# Fitting a minibinder to a nuclear transport factor 2 family protein

A phenylalanine sits in a loop of the target, with an isoleucine, a lysine and a tyrosine from the starting binder gathered around it. The target is a nuclear transport factor 2 family protein from Actinomycetes, and its partner is a minibinder of 90 residues.

Target sequence: MCEGSGTVSVLDELVRMETEGWQALTTPSGADYYDEHLTANAMMAFPFGVMGREEAVESLRAGDPWASFEISEPQVVELTDDSAILVYRASAQREGAPAYTAVMTSVFVREDGRWLLAFHQQSPT

Starting binder: MLELARKAMEKFVEKLKEKLDDPDIEIEVELVYESGNIFIFELKFRGHTAKVQVQLDPENPSRGVDFPVYGPGPYAKILNEVAKELRKEQ

Co-folded model of the target and the binder:
């Protein structure tokens, strides 16, 4: 049963990218992942407003790591050959704190053969 | 839940003053977002602005709380340390 398309889907690629980001954020140096994988003019949006790339990386670098996370119900909207939107549900918890749950939207673009995060938004649930 | 969120933020501010070693510092606090168990406060002090979320446990709001800190600045690390210390006290 080795027959099949043999190619990794865009959904699978972006779930891997997003999971790597969450895994990085479980460590004290998690912001380094985003410093390497954000587009030059990336933005992150929250209910209180929008952070640009440097603000977002600095905020992540100062933050306390997540103790655990779970990604579920991932879906992808392919915009072009080099751009797509990943939407999923996340549940995450810091040690000693209640779980945070939200619907996450991540816009990825491909630059020089690599997926980079161009935009991220969190909708708490 | 708002009253519990305000009391949680009062504890955050008291701890912040201790971390800054400035018990008389004036810290302006304003609620700027409220939805369900999530409250976001804007803190202004020393010419800087930071946003700190009070996230209550919806099943046990009097006991469970987290303080996600948003925004850059010279105080982001201190604010996150306050959040971490308060989580340890629960």
């Amino acid at each position: 049963m080795c027959e099949g398309s043999g190619t990794v889907s865009v959904l699978d690629e972006l779930v891997r990218m997003e999971t790597e980001g969450w895994q990085a954020l479980t460590t004290p140096s998690g912001a380094d992942y985003y410093d390497e994988h954000l587009t030059a003019n990336a933005m992150m949006a929250f209910p209180f407003g929008v952070m640009g790339r440097e603000e977002a990386v600095e905020s992540l670098r100062a933050g306390d790591p997540w103790a655990s996370f779970e990604i579920s119900e991932p879906q992808v909207v392919e915009l072009t050959d080099d751009s797509a939107i990943l939407v999923y549900r996340a549940s995450a918890q810091r040690e000693g704190a209640p779980a945070y749950t939200a619907v996450m939207t991540s816009v990825f673009v491909r630059e020089d053969g690599r997926w980079l995060l161009a935009f991220h938004q969190q909708s708490p649930t | 839940m708002l009253e519990l969120a305000r009391k949680a933020m009062e504890k955050f501010v008291e701890k912040l003053k201790e971390k800054l070693d400035d018990p008389d510092i004036e810290i302006e606090v304003e609620l700027v977002y409220e939805s369900g168990n999530i409250f976001i406060f804007e803190l202004k002090f020393r010419g800087h602005t930071a946003k700190v979320q009070v996230q209550l446990d919806p099943e046990n709001p009097s006991r469970g709380v987290d303080f996600p800190v948003y925004g850059p600045g010279p105080y982001a690390k201190i604010l996150n340390e306050v959040a971490k210390e308060l989580r340890k006290e629960q």

Every structure and outcome here comes from computer prediction, and none from measurement. All substitutions are in the binder, and each mutant is made from and compared with the parent, the best design so far.

## Mutant 1

The model says that tyrosine in place of Lys51 leaves the interface about as strong as before. Both side chains lie against the target's Phe48 from the binder's third strand, and the binder's Ile40 now also meets the target's Pro47. Pairing aromatic rings brings no evident benefit here, so the parent stays.

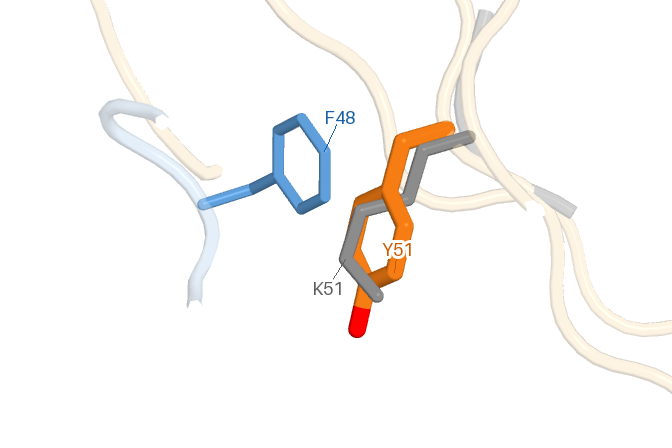
Tyrosine in place of Lys51 beside the target's Phe48, with the old side chain gray, the new one orange and target residues blue. Here and below, any dashes link polar atoms that lie close in one sampled model; the text goes by what most predictions agree on, which may be fewer bonds.

## Mutant 2

Checked in silico, histidine in place of Gly64 looks like a wash. The loop glycine only grazes the target's Pro98, whereas histidine rests on both Ala97 and Pro98. However, the binder's Gln55 loses its hydrogen bond to that proline's backbone, which may cancel the gain. Glycine stays.

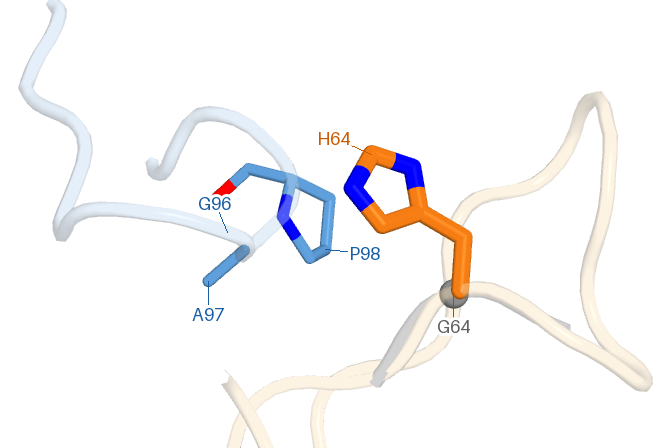
Histidine in place of Gly64, with the target's Gly96, Ala97 and Pro98.

## Mutant 3

With arginine in place of Asp66, predicted engagement falls far below the parent's. The aspartate, on the fourth strand, forms a salt bridge with the target's Arg94 and touches its Ala97. The mutant cannot be placed reliably, plausibly because an attractive pair has become two repelling positive charges. Aspartate is retained.

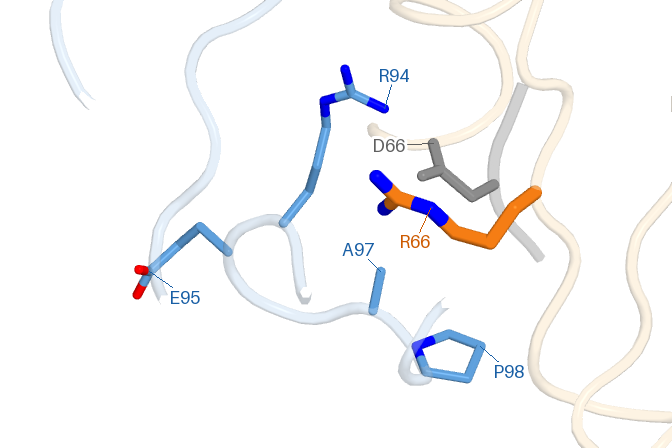
Arginine in place of Asp66, with the target's Arg94, Glu95, Ala97 and Pro98.

## Mutant 4

Lysine in place of Pro72, with aspartate in place of Arg87, is worth a look because it severely impairs predicted binding. In the parent, the loop proline rests on the target's Glu55 and Glu58, and the arginine, on the second helix, forms a salt bridge with the target's Asp64. Aspartate could repel that acid, but no dependable pose emerges and either substitution may be responsible. Neither is kept.

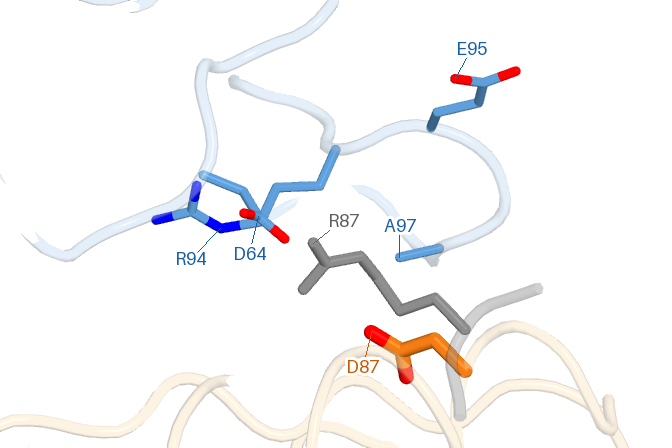
Aspartate in place of Arg87, with the target's Asp64, Arg94, Glu95 and Ala97.

## Mutant 5

In this model, glutamate in place of Gln55 appears to leave the binder worse at binding. From the third strand, glutamine hydrogen-bonds to the backbone of the target's Pro98 and Ala99 and leans on its Tyr100. The mutant's placement is uncertain. Glutamate has a similar shape but adds a charge and cannot donate hydrogen bonds, a likely handicap beside backbone carbonyls. Glutamine stays.

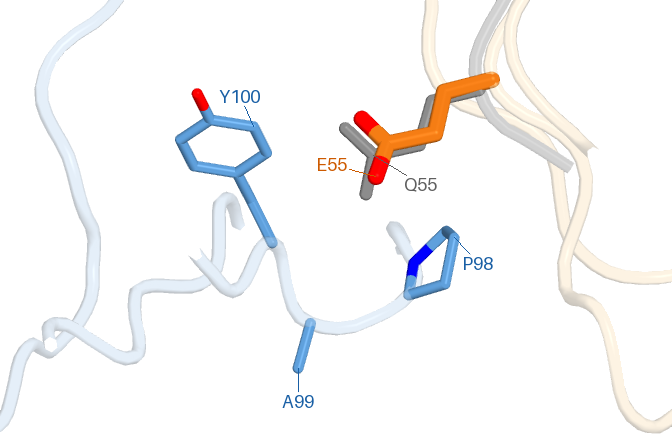
Glutamate in place of Gln55, with the target's Pro98, Ala99 and Tyr100.

## Mutant 6

With methionine in place of Asp57 and threonine in place of Arg87, the complex is predicted to be much less stable. The loop aspartate touches the target's Pro98, while the arginine reaches its Asp64, Arg94 and Ala97. Short, neutral threonine cannot preserve the salt bridge, though without a trustworthy pose or separate mutants, methionine remains a suspect too. Both are dropped.

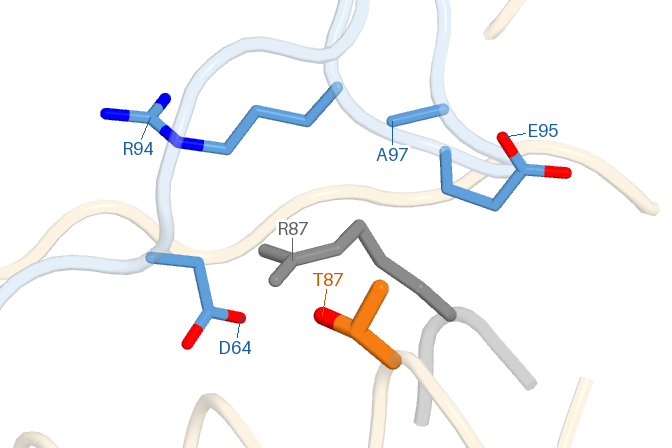
Threonine in place of Arg87, with the target's Asp64, Arg94, Glu95 and Ala97.

## Mutant 7

The model says that valine in place of Leu43, tyrosine in place of Lys51 and alanine in place of Pro72 together strengthen the interface. This mutant becomes the parent.

Position 43, on the second strand, has no steady target contact before or after. Tyr51 keeps the contact with the target's Phe48, while Ala72 gives up those with its Glu55 and Glu58. The binder's Ile40 gains the target's Pro47, and the binder's Gln90 loses a hydrogen bond to the target's Gly96. These contacts do not explain the gain. Tyrosine alone was neutral, so the other substitutions or the combination presumably matter.

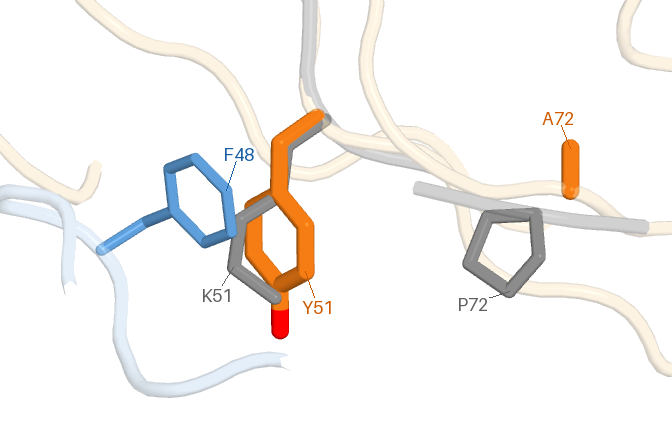
Alanine in place of Pro72 and tyrosine in place of Lys51, with the target's Phe48 and the old binder laid onto the new pose.

## Mutant 8

Checked in silico, histidine in place of Ser35 with alanine in place of Gly71 looks like a large upgrade. Both are carried forward. On the first strand, histidine brushes the target's Pro124 and Thr125, where serine had no lasting contact. Position 71 keeps its backbone hydrogen bond to the target's Ser59, and neighboring Ala72 settles onto the target's Glu55 and Glu58. Alanine is less flexible than glycine and may steady this loop, though this mutant alone cannot assign the credit.

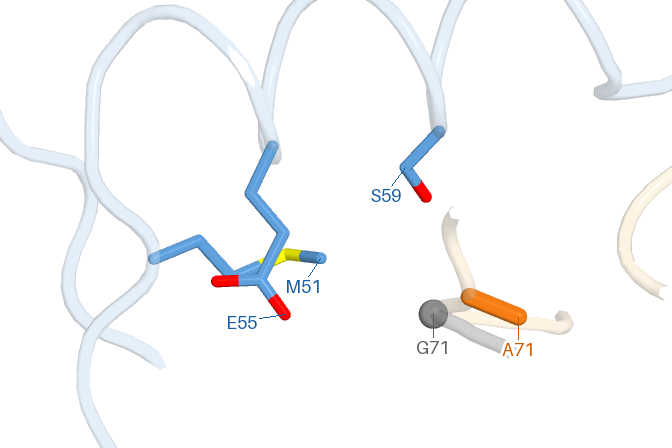
Alanine in place of Gly71, with the target's Met51, Glu55 and Ser59.

## Mutant 9

With glutamate in place of Asp66, predicted engagement is comparable to the parent's. The longer acid keeps the salt bridge to the target's Arg94 and reaches its Pro98 as well as Ala97. Other contacts come and go, with the binder's Gln55 losing its hydrogen bond to that proline. Given the result with arginine, charge seems to matter more here than length. Aspartate stays.

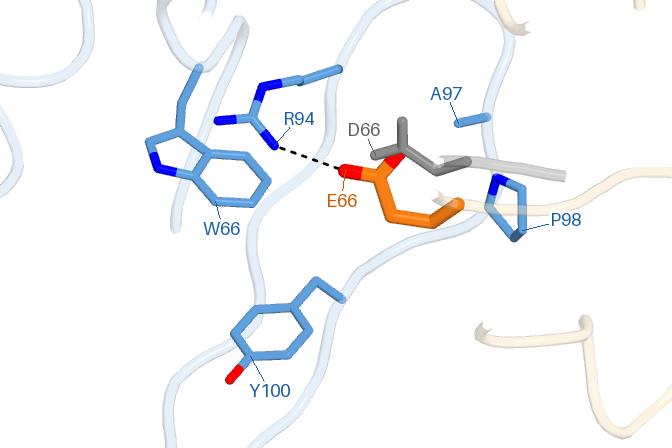
Glutamate in place of Asp66, with the target's Trp66, Arg94, Ala97, Pro98 and Tyr100.

## Mutant 10

Valine in place of His35, with methionine in place of Ala76, deserves a look because it greatly impairs modelled binding. Valine rests on the target's Pro124, and methionine extends from the second helix onto the target's Ser59 and Ala62, where alanine only skimmed the latter. Meanwhile, the binder's Ala71 and Asn80 lose their hydrogen bonds to those two residues, and its Ala72 leaves the target's Glu58. The added bulk may wedge the surfaces apart, although methionine is not tested alone. The parent stands.

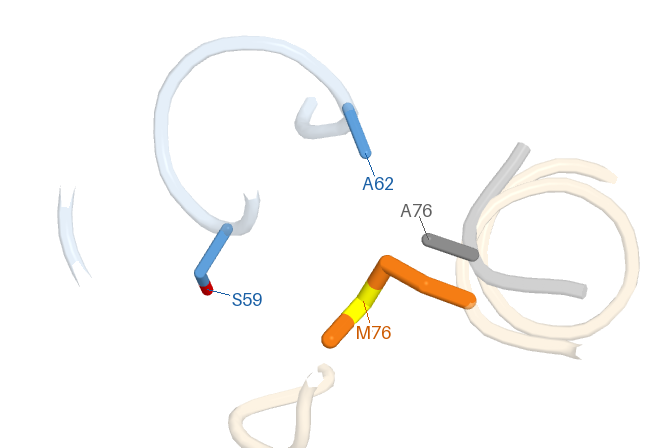
Methionine in place of Ala76, with the target's Ser59 and Ala62.

## Mutant 11

In this model, valine in place of Ile38 appears to make binding no better or worse. The smaller side chain, on the second strand, still meets the target's Pro124 but no longer its Tyr100, suggesting that this second contact is dispensable. Isoleucine remains.

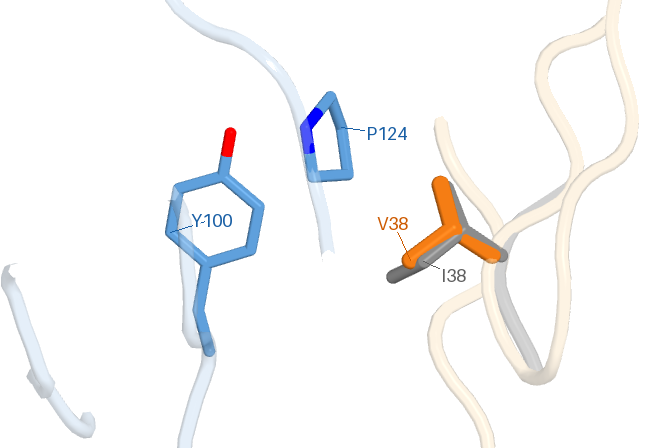
Valine in place of Ile38, with the target's Tyr100 and Pro124.

## Mutant 12

With serine in place of His35, the computed complex is about equally stable. This reversal removes the faint contact with the target's Pro124 and Thr125 at no clear cost. It also isolates Ala71 as the likely source of the large gain in mutant 8. The parent keeps histidine.

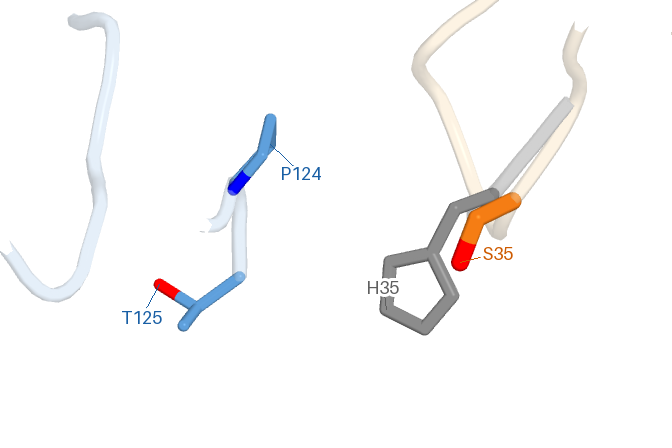
Serine in place of His35, with the target's Pro124 and Thr125.

## Mutant 13

The model says that arginine in place of Ile40 and leucine in place of Tyr51 weaken the interface sharply. Both original residues lie against the target's Phe48, and the isoleucine, on the second strand, also covers the target's Pro47. No reliable arrangement is found for the mutant. Burying a charge on this nonpolar patch is probably costly, and losing the tyrosine ring may contribute. Both substitutions are discarded.

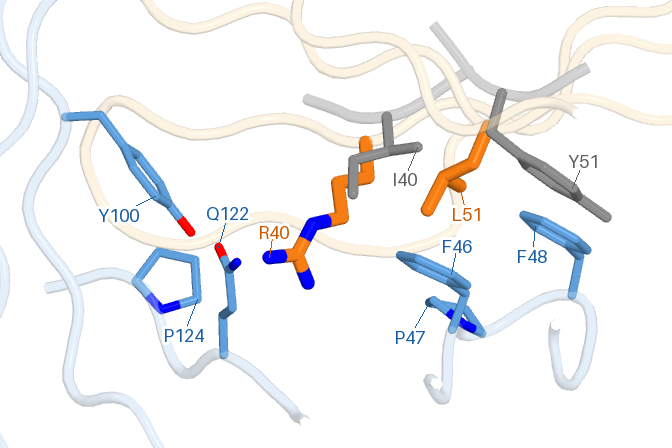
Arginine in place of Ile40 and leucine in place of Tyr51, with the target's Phe46, Pro47, Phe48, Tyr100, Gln122 and Pro124.

## Mutant 14

Checked in silico, serine in place of Val69 looks like a major downgrade. Valine scarcely reaches the target's Ser59 and the mutant has no convincing pose, so contacts offer little explanation. Valine favors strand conformations and may support the fourth strand, which carries the binder's Asp66 and Tyr70. It is retained.

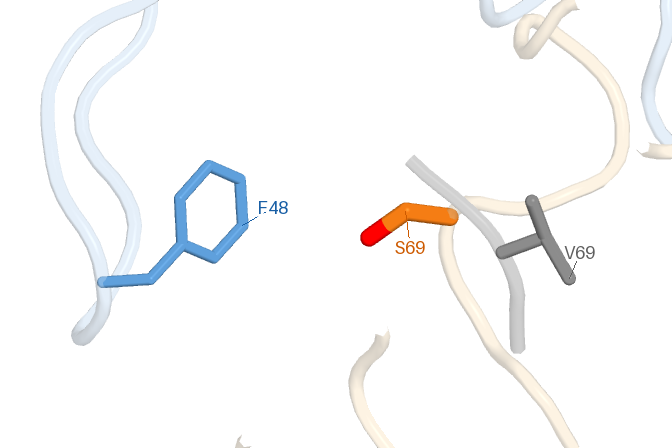
Serine in place of Val69, with the target's Phe48 and the mutant laid onto the parent's pose.

## Mutant 15

With leucine in place of Lys77, expected engagement is similar to the parent's. From the second helix, leucine makes fuller contact with the target's Ala62 than lysine does, but an alanine may offer too little surface for this to matter. Lysine stays.

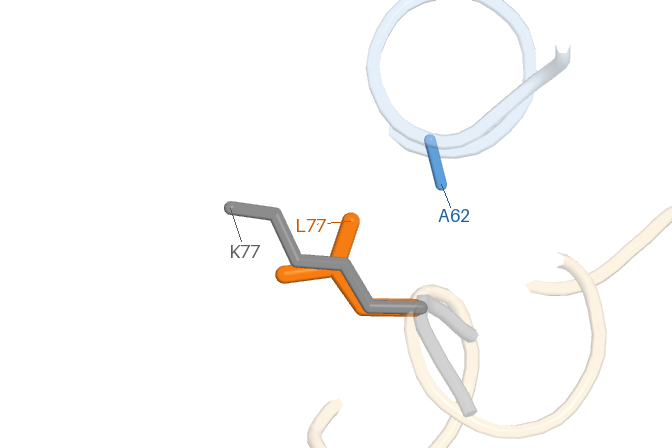
Leucine in place of Lys77, with the target's Ala62.

## Mutant 16

Glutamine in place of Pro68 is worth a look because it improves predicted binding. Proline only brushes the target's Arg94, whereas glutamine hydrogen-bonds to it, giving that arginine a second polar partner alongside the binder's Asp66. Removing a proline may also ease the geometry of the fourth strand. This mutant becomes the parent.

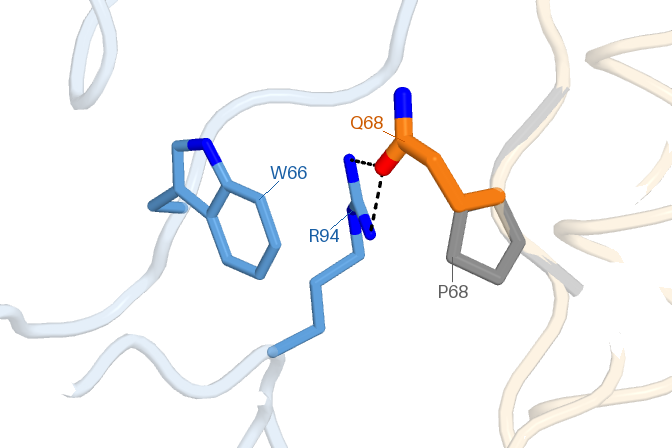
Glutamine in place of Pro68, with the target's Trp66 and Arg94.

## Mutant 17

In this model, isoleucine in place of Asn37, alanine in place of Ile40 and glutamate in place of Ala71 appear to worsen binding. Loop position 37 loses a glancing contact with the target's Thr125, and Ala40 falls short of the target's Pro47 and Phe48. Glu71 keeps the backbone hydrogen bond to the target's Ser59, but the binder's Gly73 and Gln55 lose hydrogen bonds to the target's Glu58 and Pro98, respectively. Lost nonpolar cover and an acid near an acidic helix are both plausible causes. None of the three is kept.

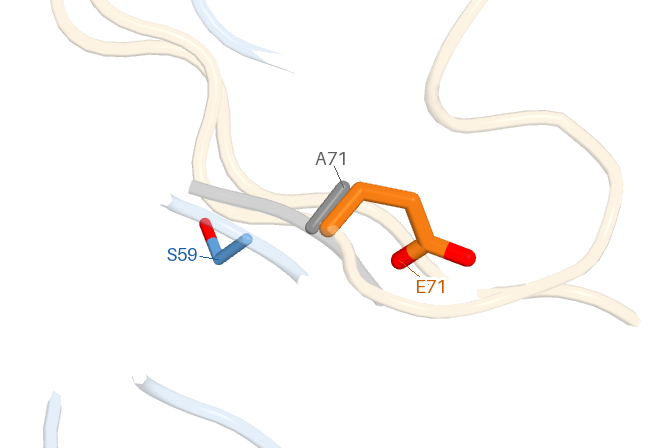
Glutamate in place of Ala71, with the target's Ser59.

## Mutant 18

With threonine in place of His35, phenylalanine in place of Gln53 and asparagine in place of Val69, the modelled complex is less stable. Yet Thr35 sits more fully on the target's Pro124, and the binder's Gln68 gains the target's Trp66. On the third strand, Phe53 lies against the target's Phe48 and Tyr100, where glutamine made only faint contacts. Asn69, like valine, just grazes the target's Ser59. The contacts do not account for the loss, though a polar residue at 69 is again a suspect. The parent stands.

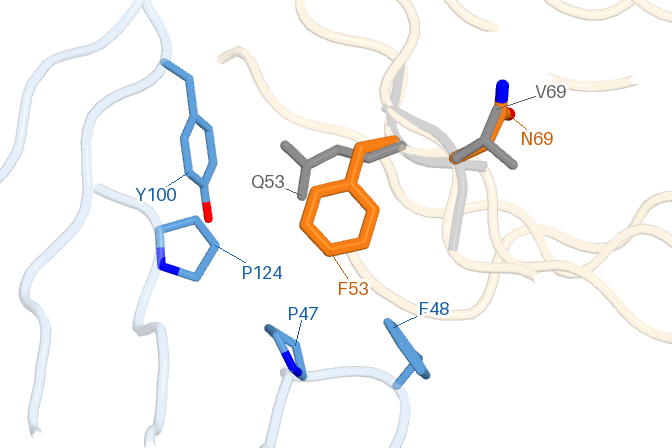
Phenylalanine in place of Gln53 and asparagine in place of Val69, with the target's Pro47, Phe48, Tyr100 and Pro124.

## Mutant 19

The model says that leucine in place of Ile40 and arginine in place of Tyr51 weaken the interface. Leucine still covers the target's Pro47 and Phe48, and arginine still meets the latter. Elsewhere, the binder's Tyr70 leaves the target's Met51, and the binder's Ala72 leaves the target's Glu55. The new shapes may shift how the binder sits, though their effects cannot be separated. Neither is adopted.

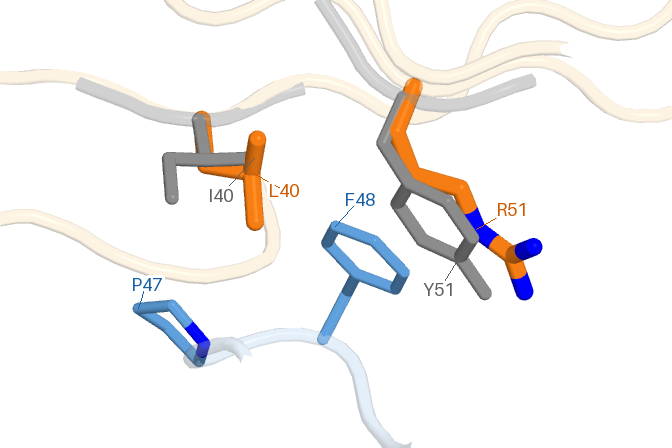
Leucine in place of Ile40 and arginine in place of Tyr51, with the target's Pro47 and Phe48.

## What this target wants

The best design is mutant 16, predicted to bind far better than the start and with a confidently modelled interface. It carries His35, Val43, Tyr51, Gln68, Ala71 and Ala72.

Final binder: MLELARKAMEKFVEKLKEKLDDPDIEIEVELVYEHGNIFIFEVKFRGHTAYVQVQLDPENPSRGVDFQVYAAGPYAKILNEVAKELRKEQ

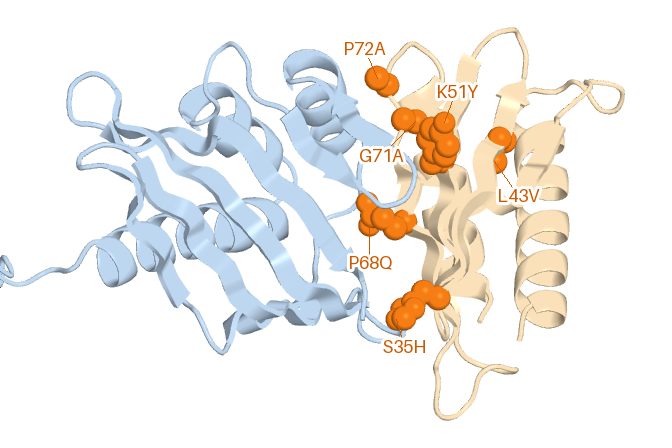
The final complex, with the target pale blue, the binder pale orange and side chains that differ from the start as orange spheres.

The predictions favor nonpolar and aromatic cover around the target's Pro47 and Phe48, supplied by the binder's Tyr33, Ile40, Tyr51 and Tyr70. Beside this patch they favor matched polar partners: an acid of either length at binder position 66 and glutamine at 68 for the target's Arg94, and glutamine at 55 for the backbone of the target's Pro98 and Ala99. Arginine at 87 probably helps through the target's Asp64, although it is never changed alone.

Against the target helix bearing Ser59, the predictions favor alanine over glycine at binder position 71, with valine nearby at 69 and perhaps a small residue at 76. Binder positions 35, 38, 64 and 77 tolerate the single substitutions tried. The models disfavor a positive charge at 66, an acid at 55 and a polar residue at 69. Less certainly, because the evidence comes from combined substitutions, they disfavor replacing Ile40 or adding bulk that gains contact at the expense of hydrogen bonds.